Side-chain substitutions in a nanobody against a RING-type domain

The target, a RING-type domain-containing protein (possibly a single domain of it): MTQPNLPDLAAHIPCDSASPKVVCTAPAVYRVVMHPPKTPNDHTCGHHVTLLCGHCLRVVTNNIRRTLTNKRAPQPVCPVCDMRFYAIRDVMQQVTEL

The starting nanobody: QVQLQESGGGLVQPGGSLRLSCAASGRISSTDYMSWFRQAPGKEREFVAVAGSSGGSTFYADSVQGRFTVSRDDAKNTVYLQMNSLKPEDTAVYYCAILDSGGYWWYVRYWGQGTQVTVSA

A model of the two together, with the target as the first chain:
Amino acid sequence: MTQPNLPDLAAHIPCDSASPKVVCTAPAVYRVVMHPPKTPNDHTCGHHVTLLCGHCLRVVTNNIRRTLTNKRAPQPVCPVCDMRFYAIRDVMQQVTEL
Amino acid sequence: QVQLQESGGGLVQPGGSLRLSCAASGRISSTDYMSWFRQAPGKEREFVAVAGSSGGSTFYADSVQGRFTVSRDDAKNTVYLQMNSLKPEDTAVYYCAILDSGGYWWYVRYWGQGTQVTVSA
């Protein structure tokens, strides 16, 4: 019993990685909407999508938490709209499974 | 723990030039970006220019491209903004900032106090 050779209908979407300096080849599992810009010269905020595996989501979340709880520094702000970031949800506005 | 102090602002006629400086007190990572923003009365603060470490990338707002030059002296933790061919619409309080990164998210860590630039006949 043989089946015809069908195209792969289950696309593999790679993880975007936790940062541009790291390559991650794991499948993305989460769609994450980030408020702040992805680059230092980006003049937009509020709609930046990143696709992450579970490991990279944990890395990003821990980085945000560490940044926001650093009592020795002023509260981080969005360079575009001046929103102050107090909680993880201010930075990582939406997390959904793919 | 880092303070930013701008200097070099003032009153200048259209077509004139000014050079702004911003010195950071305290330790700055070599991977941080130093940036200039401005805010005119009644308007939102807007991006002007940003510089990475010495010899790194620079970026400019379209409205200042070709007229303003940003540069950095990493040994002095200082960023400069050379402003040429100034126009009345360049009138604003100019702020220095240090931008930091969490990978794919960028934020302002420290703001300066601001320095007034007024371009008027």

The target site combines loops around D16–P20, P36–N41 and A73–F85 with helical residues N63, I64, T67 and V91 and strand residues M34 and T50. The nanobody meets it through CDR3, with help from other loops and the framework. Numbering runs sequentially along each chain, without an antibody scheme.

All structures, and all verdicts on binding, come from computation rather than measurement. Each step alters the reference, meaning the best design so far, and is compared with it. Substitutions are always in the nanobody.

What does R109Y+Y110F do in CDR3, where R109 rests on target A73 and Y110 on target P74? The pair is predicted to be strongly deleterious, and the starting design remains the reference. No reliable binding pose emerges, so neither the new ring at 109 nor the missing hydroxyl at 110 can be singled out.

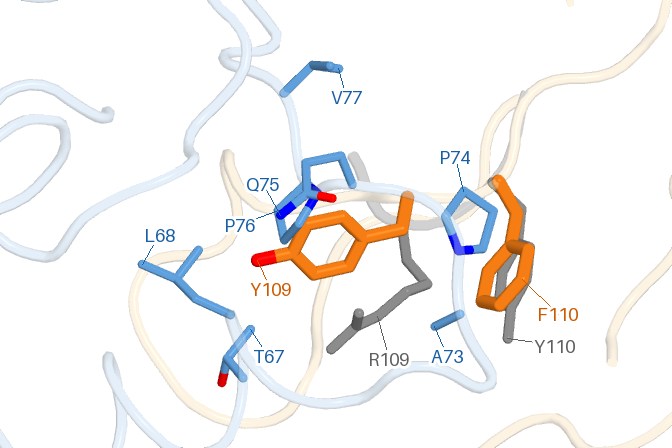
R109Y+Y110F laid onto the earlier pose near target A73, P74 and P76, with old side chains gray, new ones orange and target residues blue. Here and below, any dashes link polar atoms that lie close in one sampled model; the text follows the consensus of the predictions, so the two can differ.

How does Y33R+Y107F fare, given that Y33 in CDR1 lies against target P40 and Y107 in CDR3 against target T67 and P76? It is predicted to be deleterious. R33 finds no lasting partner, while F107 keeps the old contacts and adds target P36, F85 and V91. Nanobody W105 loses target I64 and its hydrogen bond to N63, so the extra nonpolar packing may come at a neighbor's expense. Either substitution could be responsible.

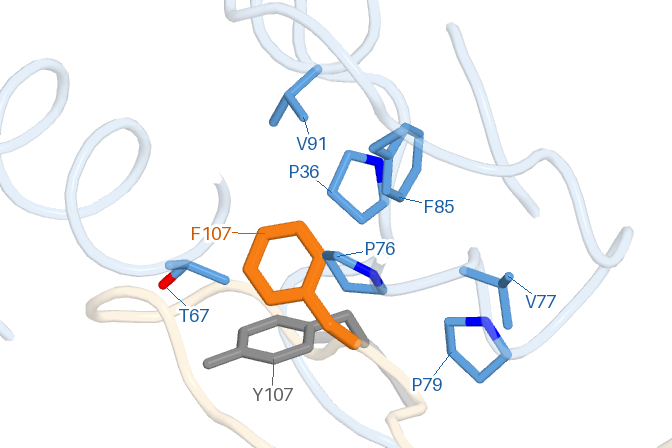
Y107F with target P36, T67, P76, F85 and V91.

What about Y33N alone, which replaces the ring on target P40 with a small amide? This is predicted to be beneficial, and Y33N enters the reference. N33 makes no steady contact, but nanobody R109 gains a hydrogen bond to the backbone of target T67. The ring seems dispensable, though the local contacts do not explain the gain.

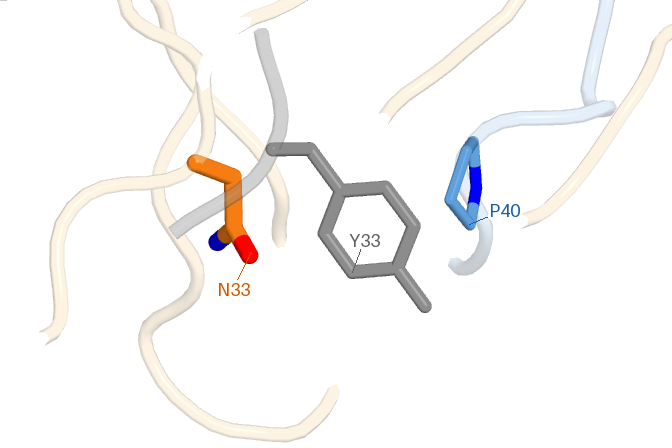
Y33N with target P40.

What follows from V108Y, where the CDR3 valine pairs backbone to backbone with target V77 and touches the side chains of V77 and P79? The step is predicted to be strongly deleterious and is discarded. The complex no longer has a dependable pose. Backbone pairing holds the chains close, probably leaving too little room for a ring.

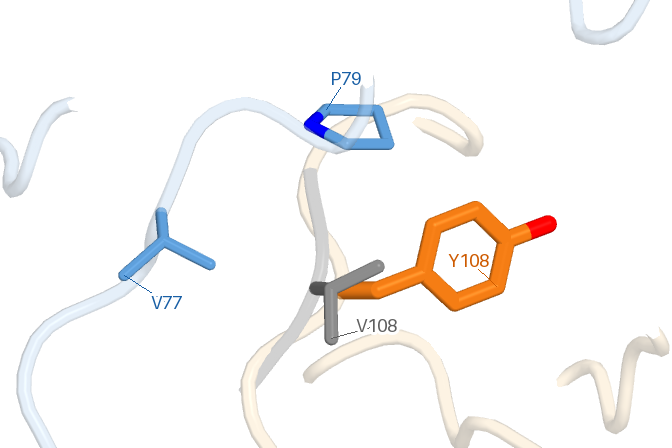
V108Y laid onto the earlier pose beside target V77 and P79.

Next comes D100G+R109K in CDR3. D100 has no steady partner, while R109 hydrogen-bonds to the backbone of target T67 and P74 and lies on A73 and P76. How does the pair compare? It is predicted to be beneficial, and both substitutions join Y33N in the reference. G100 also lacks steady contact, K109 simply rests on target P74, and nanobody V50 in CDR2 now reaches target P40. Glycine may let the loop settle differently, but the credit cannot be divided.

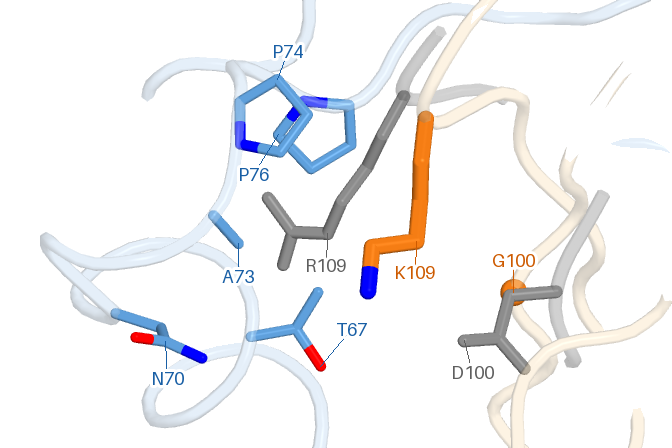
D100G+R109K with target T67, A73, P74 and P76.

In CDR3, G102 grazes target A18 and N63, while Y104 hydrogen-bonds to the backbone of target D16 and lies along D16, A18, S19, P20 and T50. What does G102R+Y104H do? It is predicted to be strongly deleterious. The pose shifts, neither new residue holds a contact, and nanobody W105 loses its bond to target N63. Histidine may be too short to stand in for tyrosine, arginine may crowd the loop, or both.

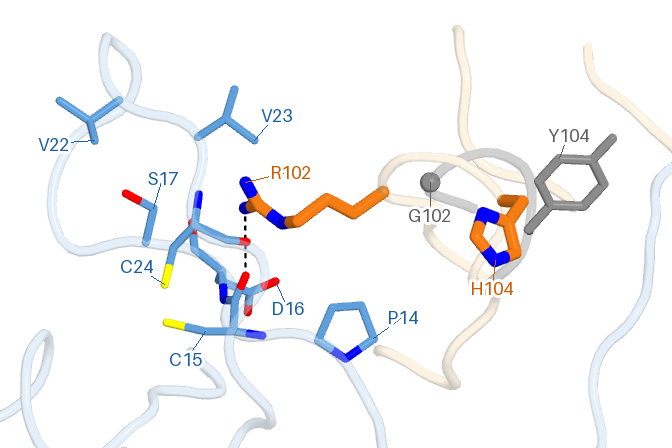
G102R+Y104H near target C15, D16 and S17, with the old nanobody laid onto the new pose.

W105 in CDR3 sits among target M34, P36, I64, T67 and V91 and hydrogen-bonds to N63. What is the effect of W105Y? The prediction is a deleterious one. Tyrosine keeps the N63 bond and adds one to the backbone of target I64, but loses T67. Its smaller ring probably fills this largely nonpolar pocket less well.

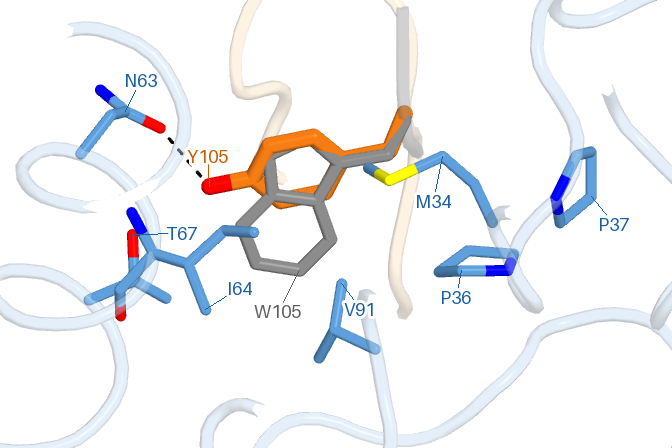
W105Y with target M34, P36, N63, I64, T67 and V91.

Its neighbor W106 pairs with the backbone of target P37, hydrogen-bonds to the backbone of K38 and covers T39 and P40. How does W106G turn out? It is predicted to be strongly deleterious, with no credible pose. Glycine could still pair through its backbone, so the loss likely reflects the missing indole and perhaps a floppier loop.

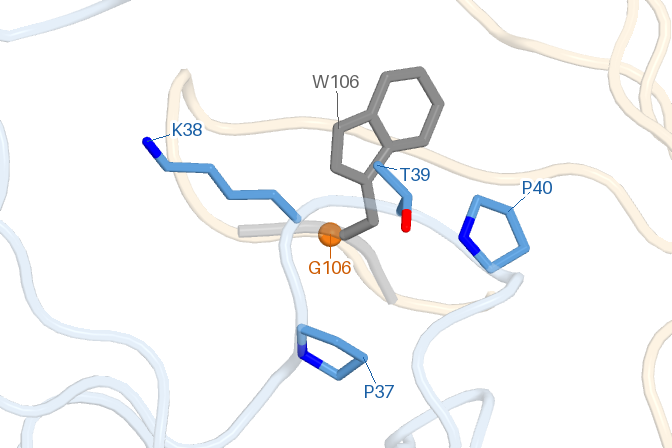
W106G with target P37, K38, T39 and P40.

What happens with F59I+G103R, when F59 in CDR2 leans on target P40 and G103 in CDR3 only brushes target A18, S19, P20 and K38? This pair is predicted to be strongly deleterious too, and yields no trustworthy pose. Arginine may not fit so near the target loop, although the loss of the ring at 59 could also matter.

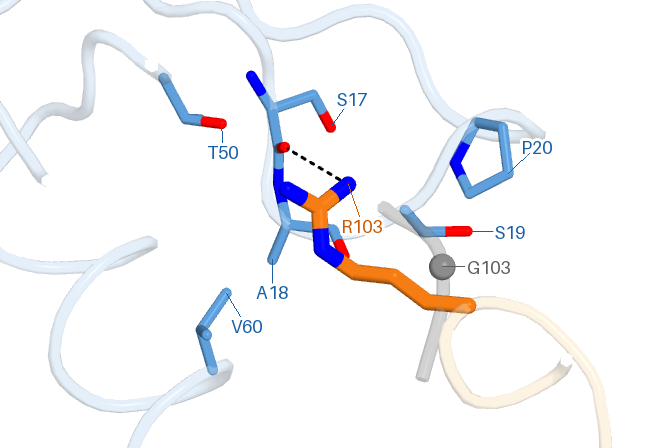
G103R with target S17, A18, S19, P20 and T50.

What does G102Y make of the glycine's faint contact with target A18 and N63? It is predicted to be deleterious. Y102 lies against target N63, I64, T67 and V91 and hydrogen-bonds to T67, but these are all partners of nanobody W105. That tryptophan loses I64 and its N63 bond and now meets target K38, T50 and V60. The new ring appears to displace it.

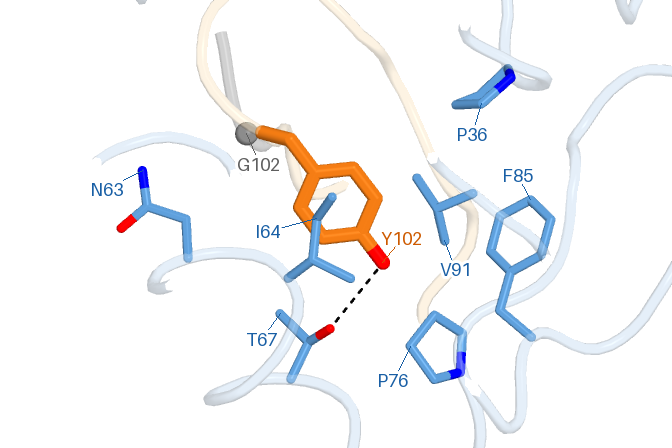
G102Y with target N63, I64, T67 and V91.

How about F59V+Y104E, which replaces the ring on target P40 and the ring along target D16–P20? The combination is predicted to be strongly deleterious. V59 touches target N41 instead. E104 keeps A18, S19 and P20 but loses D16 and T50, and nanobody W105 loses its N63 bond. Glutamate lacks the tyrosine's reach and puts negative charge near an aspartate, a plausible cost that cannot be separated from that of F59V.

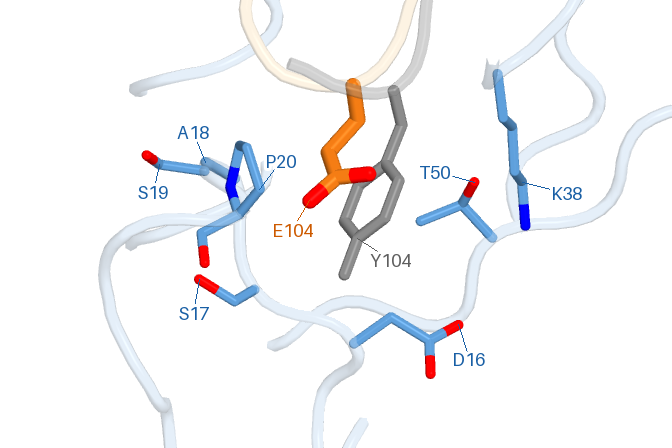
Y104E with target D16, A18, S19, P20 and T50.

What does W106M do where tryptophan binds along target P37–P40? It is predicted to be deleterious, though less so than glycine. Methionine preserves the backbone pairing with P37 and lies along the whole stretch, but the hydrogen bond to the K38 backbone is gone. A nonpolar chain seems to replace some of the indole's surface, while offering no side-chain hydrogen-bond donor.

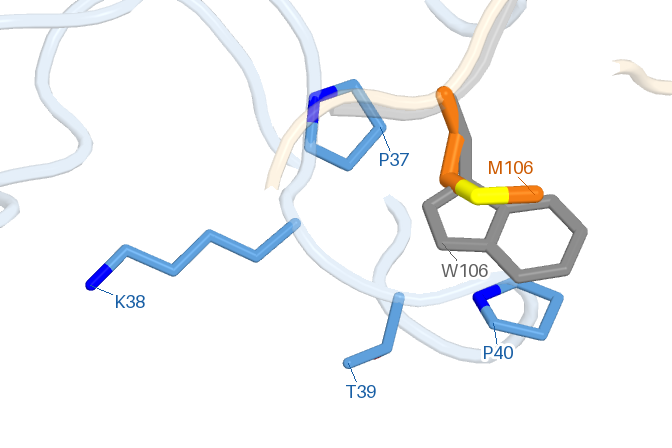
W106M with target P37, K38, T39 and P40.

And V108H, at the valine that pairs with target V77 and rests on P79? It is predicted to be strongly deleterious. Histidine keeps both interactions, yet nanobody F37 loses target P79, F47 loses P40, and Y104 loses its bond to D16. As with tyrosine, a ring here probably disturbs how the whole nanobody sits.

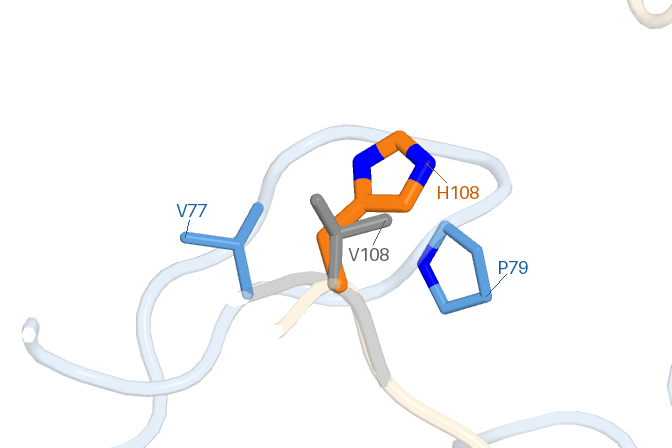
V108H with target V77 and P79.

What comes of G102A+Y110F, with the glycine close to target A18 and N63 and the tyrosine on target P74? The pair is predicted to be deleterious. F110 stays on P74, and A102 only skims target N63 and T67. Nanobody W105 loses target M34 and its N63 bond, and W106 loses its pairing with target P37. Even a methyl at 102 may upset the loop, though Y110F could contribute.

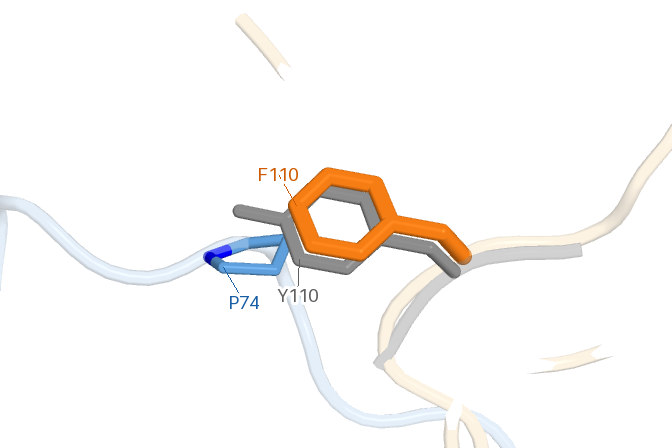
Y110F with target P74.

How does W105N fare in the pocket lined by target M34, P36, I64, T67 and V91, where tryptophan also bonds to N63? It is predicted to be strongly deleterious, and no convincing pose remains. Asparagine can form hydrogen bonds but offers little nonpolar surface. Tryptophan ranks above tyrosine and tyrosine above asparagine, which suggests that filling the pocket matters.

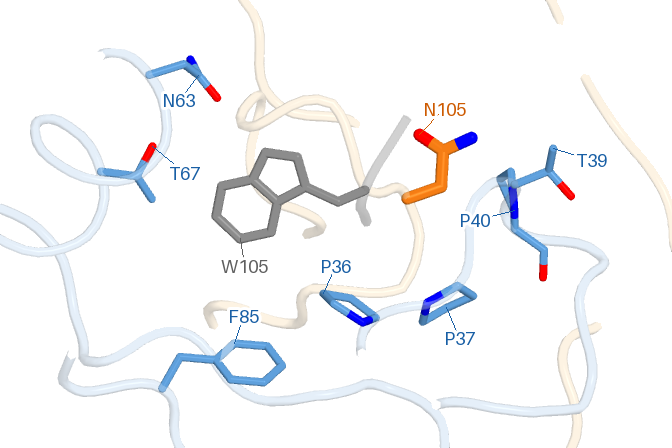
W105N laid onto the earlier pose near target P36, N63, T67 and F85.

What does G102L do at the glycine beside target A18 and N63? It is predicted to be strongly deleterious. Leucine settles on target N63, I64 and T67, and nanobody W105 loses its hold on all of them. Competition with the tryptophan is again the likely cause, and since leucine fares worse than the larger tyrosine, size alone is not the explanation.

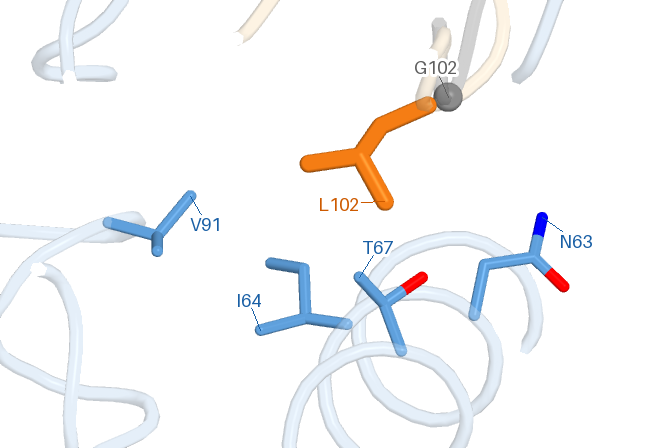
G102L with target N63, I64, T67 and V91.

The best design overall is Y33N+D100G+R109K. It is predicted to bind far better than the start, and its interface is modelled with confidence.

Its sequence: QVQLQESGGGLVQPGGSLRLSCAASGRISSTDNMSWFRQAPGKEREFVAVAGSSGGSTFYADSVQGRFTVSRDDAKNTVYLQMNSLKPEDTAVYYCAILGSGGYWWYVKYWGQGTQVTVSA

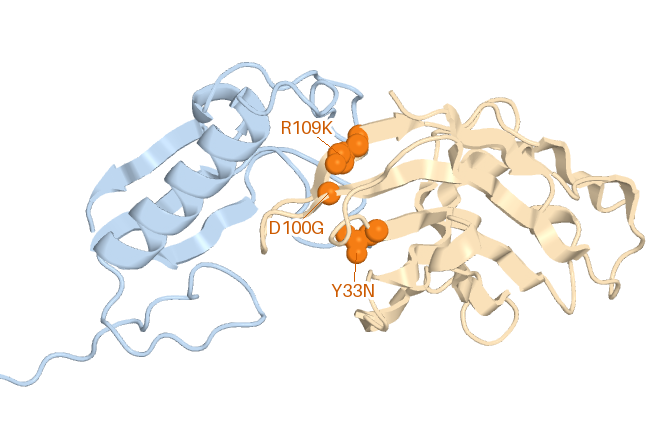
The final complex, with the target pale blue, the nanobody pale orange and the side chains that differ from the start as orange spheres.

For this target, the predictions favor an interface carried by nanobody positions 104 to 108. Tryptophan suits 105, filling the pocket around target M34, P36, I64 and V91 while bonding to N63, and also 106, covering T39 and P40 while bonding to the K38 backbone. A compact valine suits 108, where the backbone pairs with target V77. Tyrosines at 104, along target D16–P20, and 107, on target T67 and P76, are worth keeping, although neither was changed alone. Around this core, nanobody F47, V50 and F59 gather on target P40, F37 rests on P79, R45 forms a salt bridge with D82, and K109 and Y110 lie on P74.

The predictions also favor asparagine over tyrosine at 33, glycine at 100 together with lysine at 109, and glycine at 102 and, less certainly, 103. They argue against smaller side chains at 105 and 106, rings at 108, and any added contact that pushes W105 out of its place.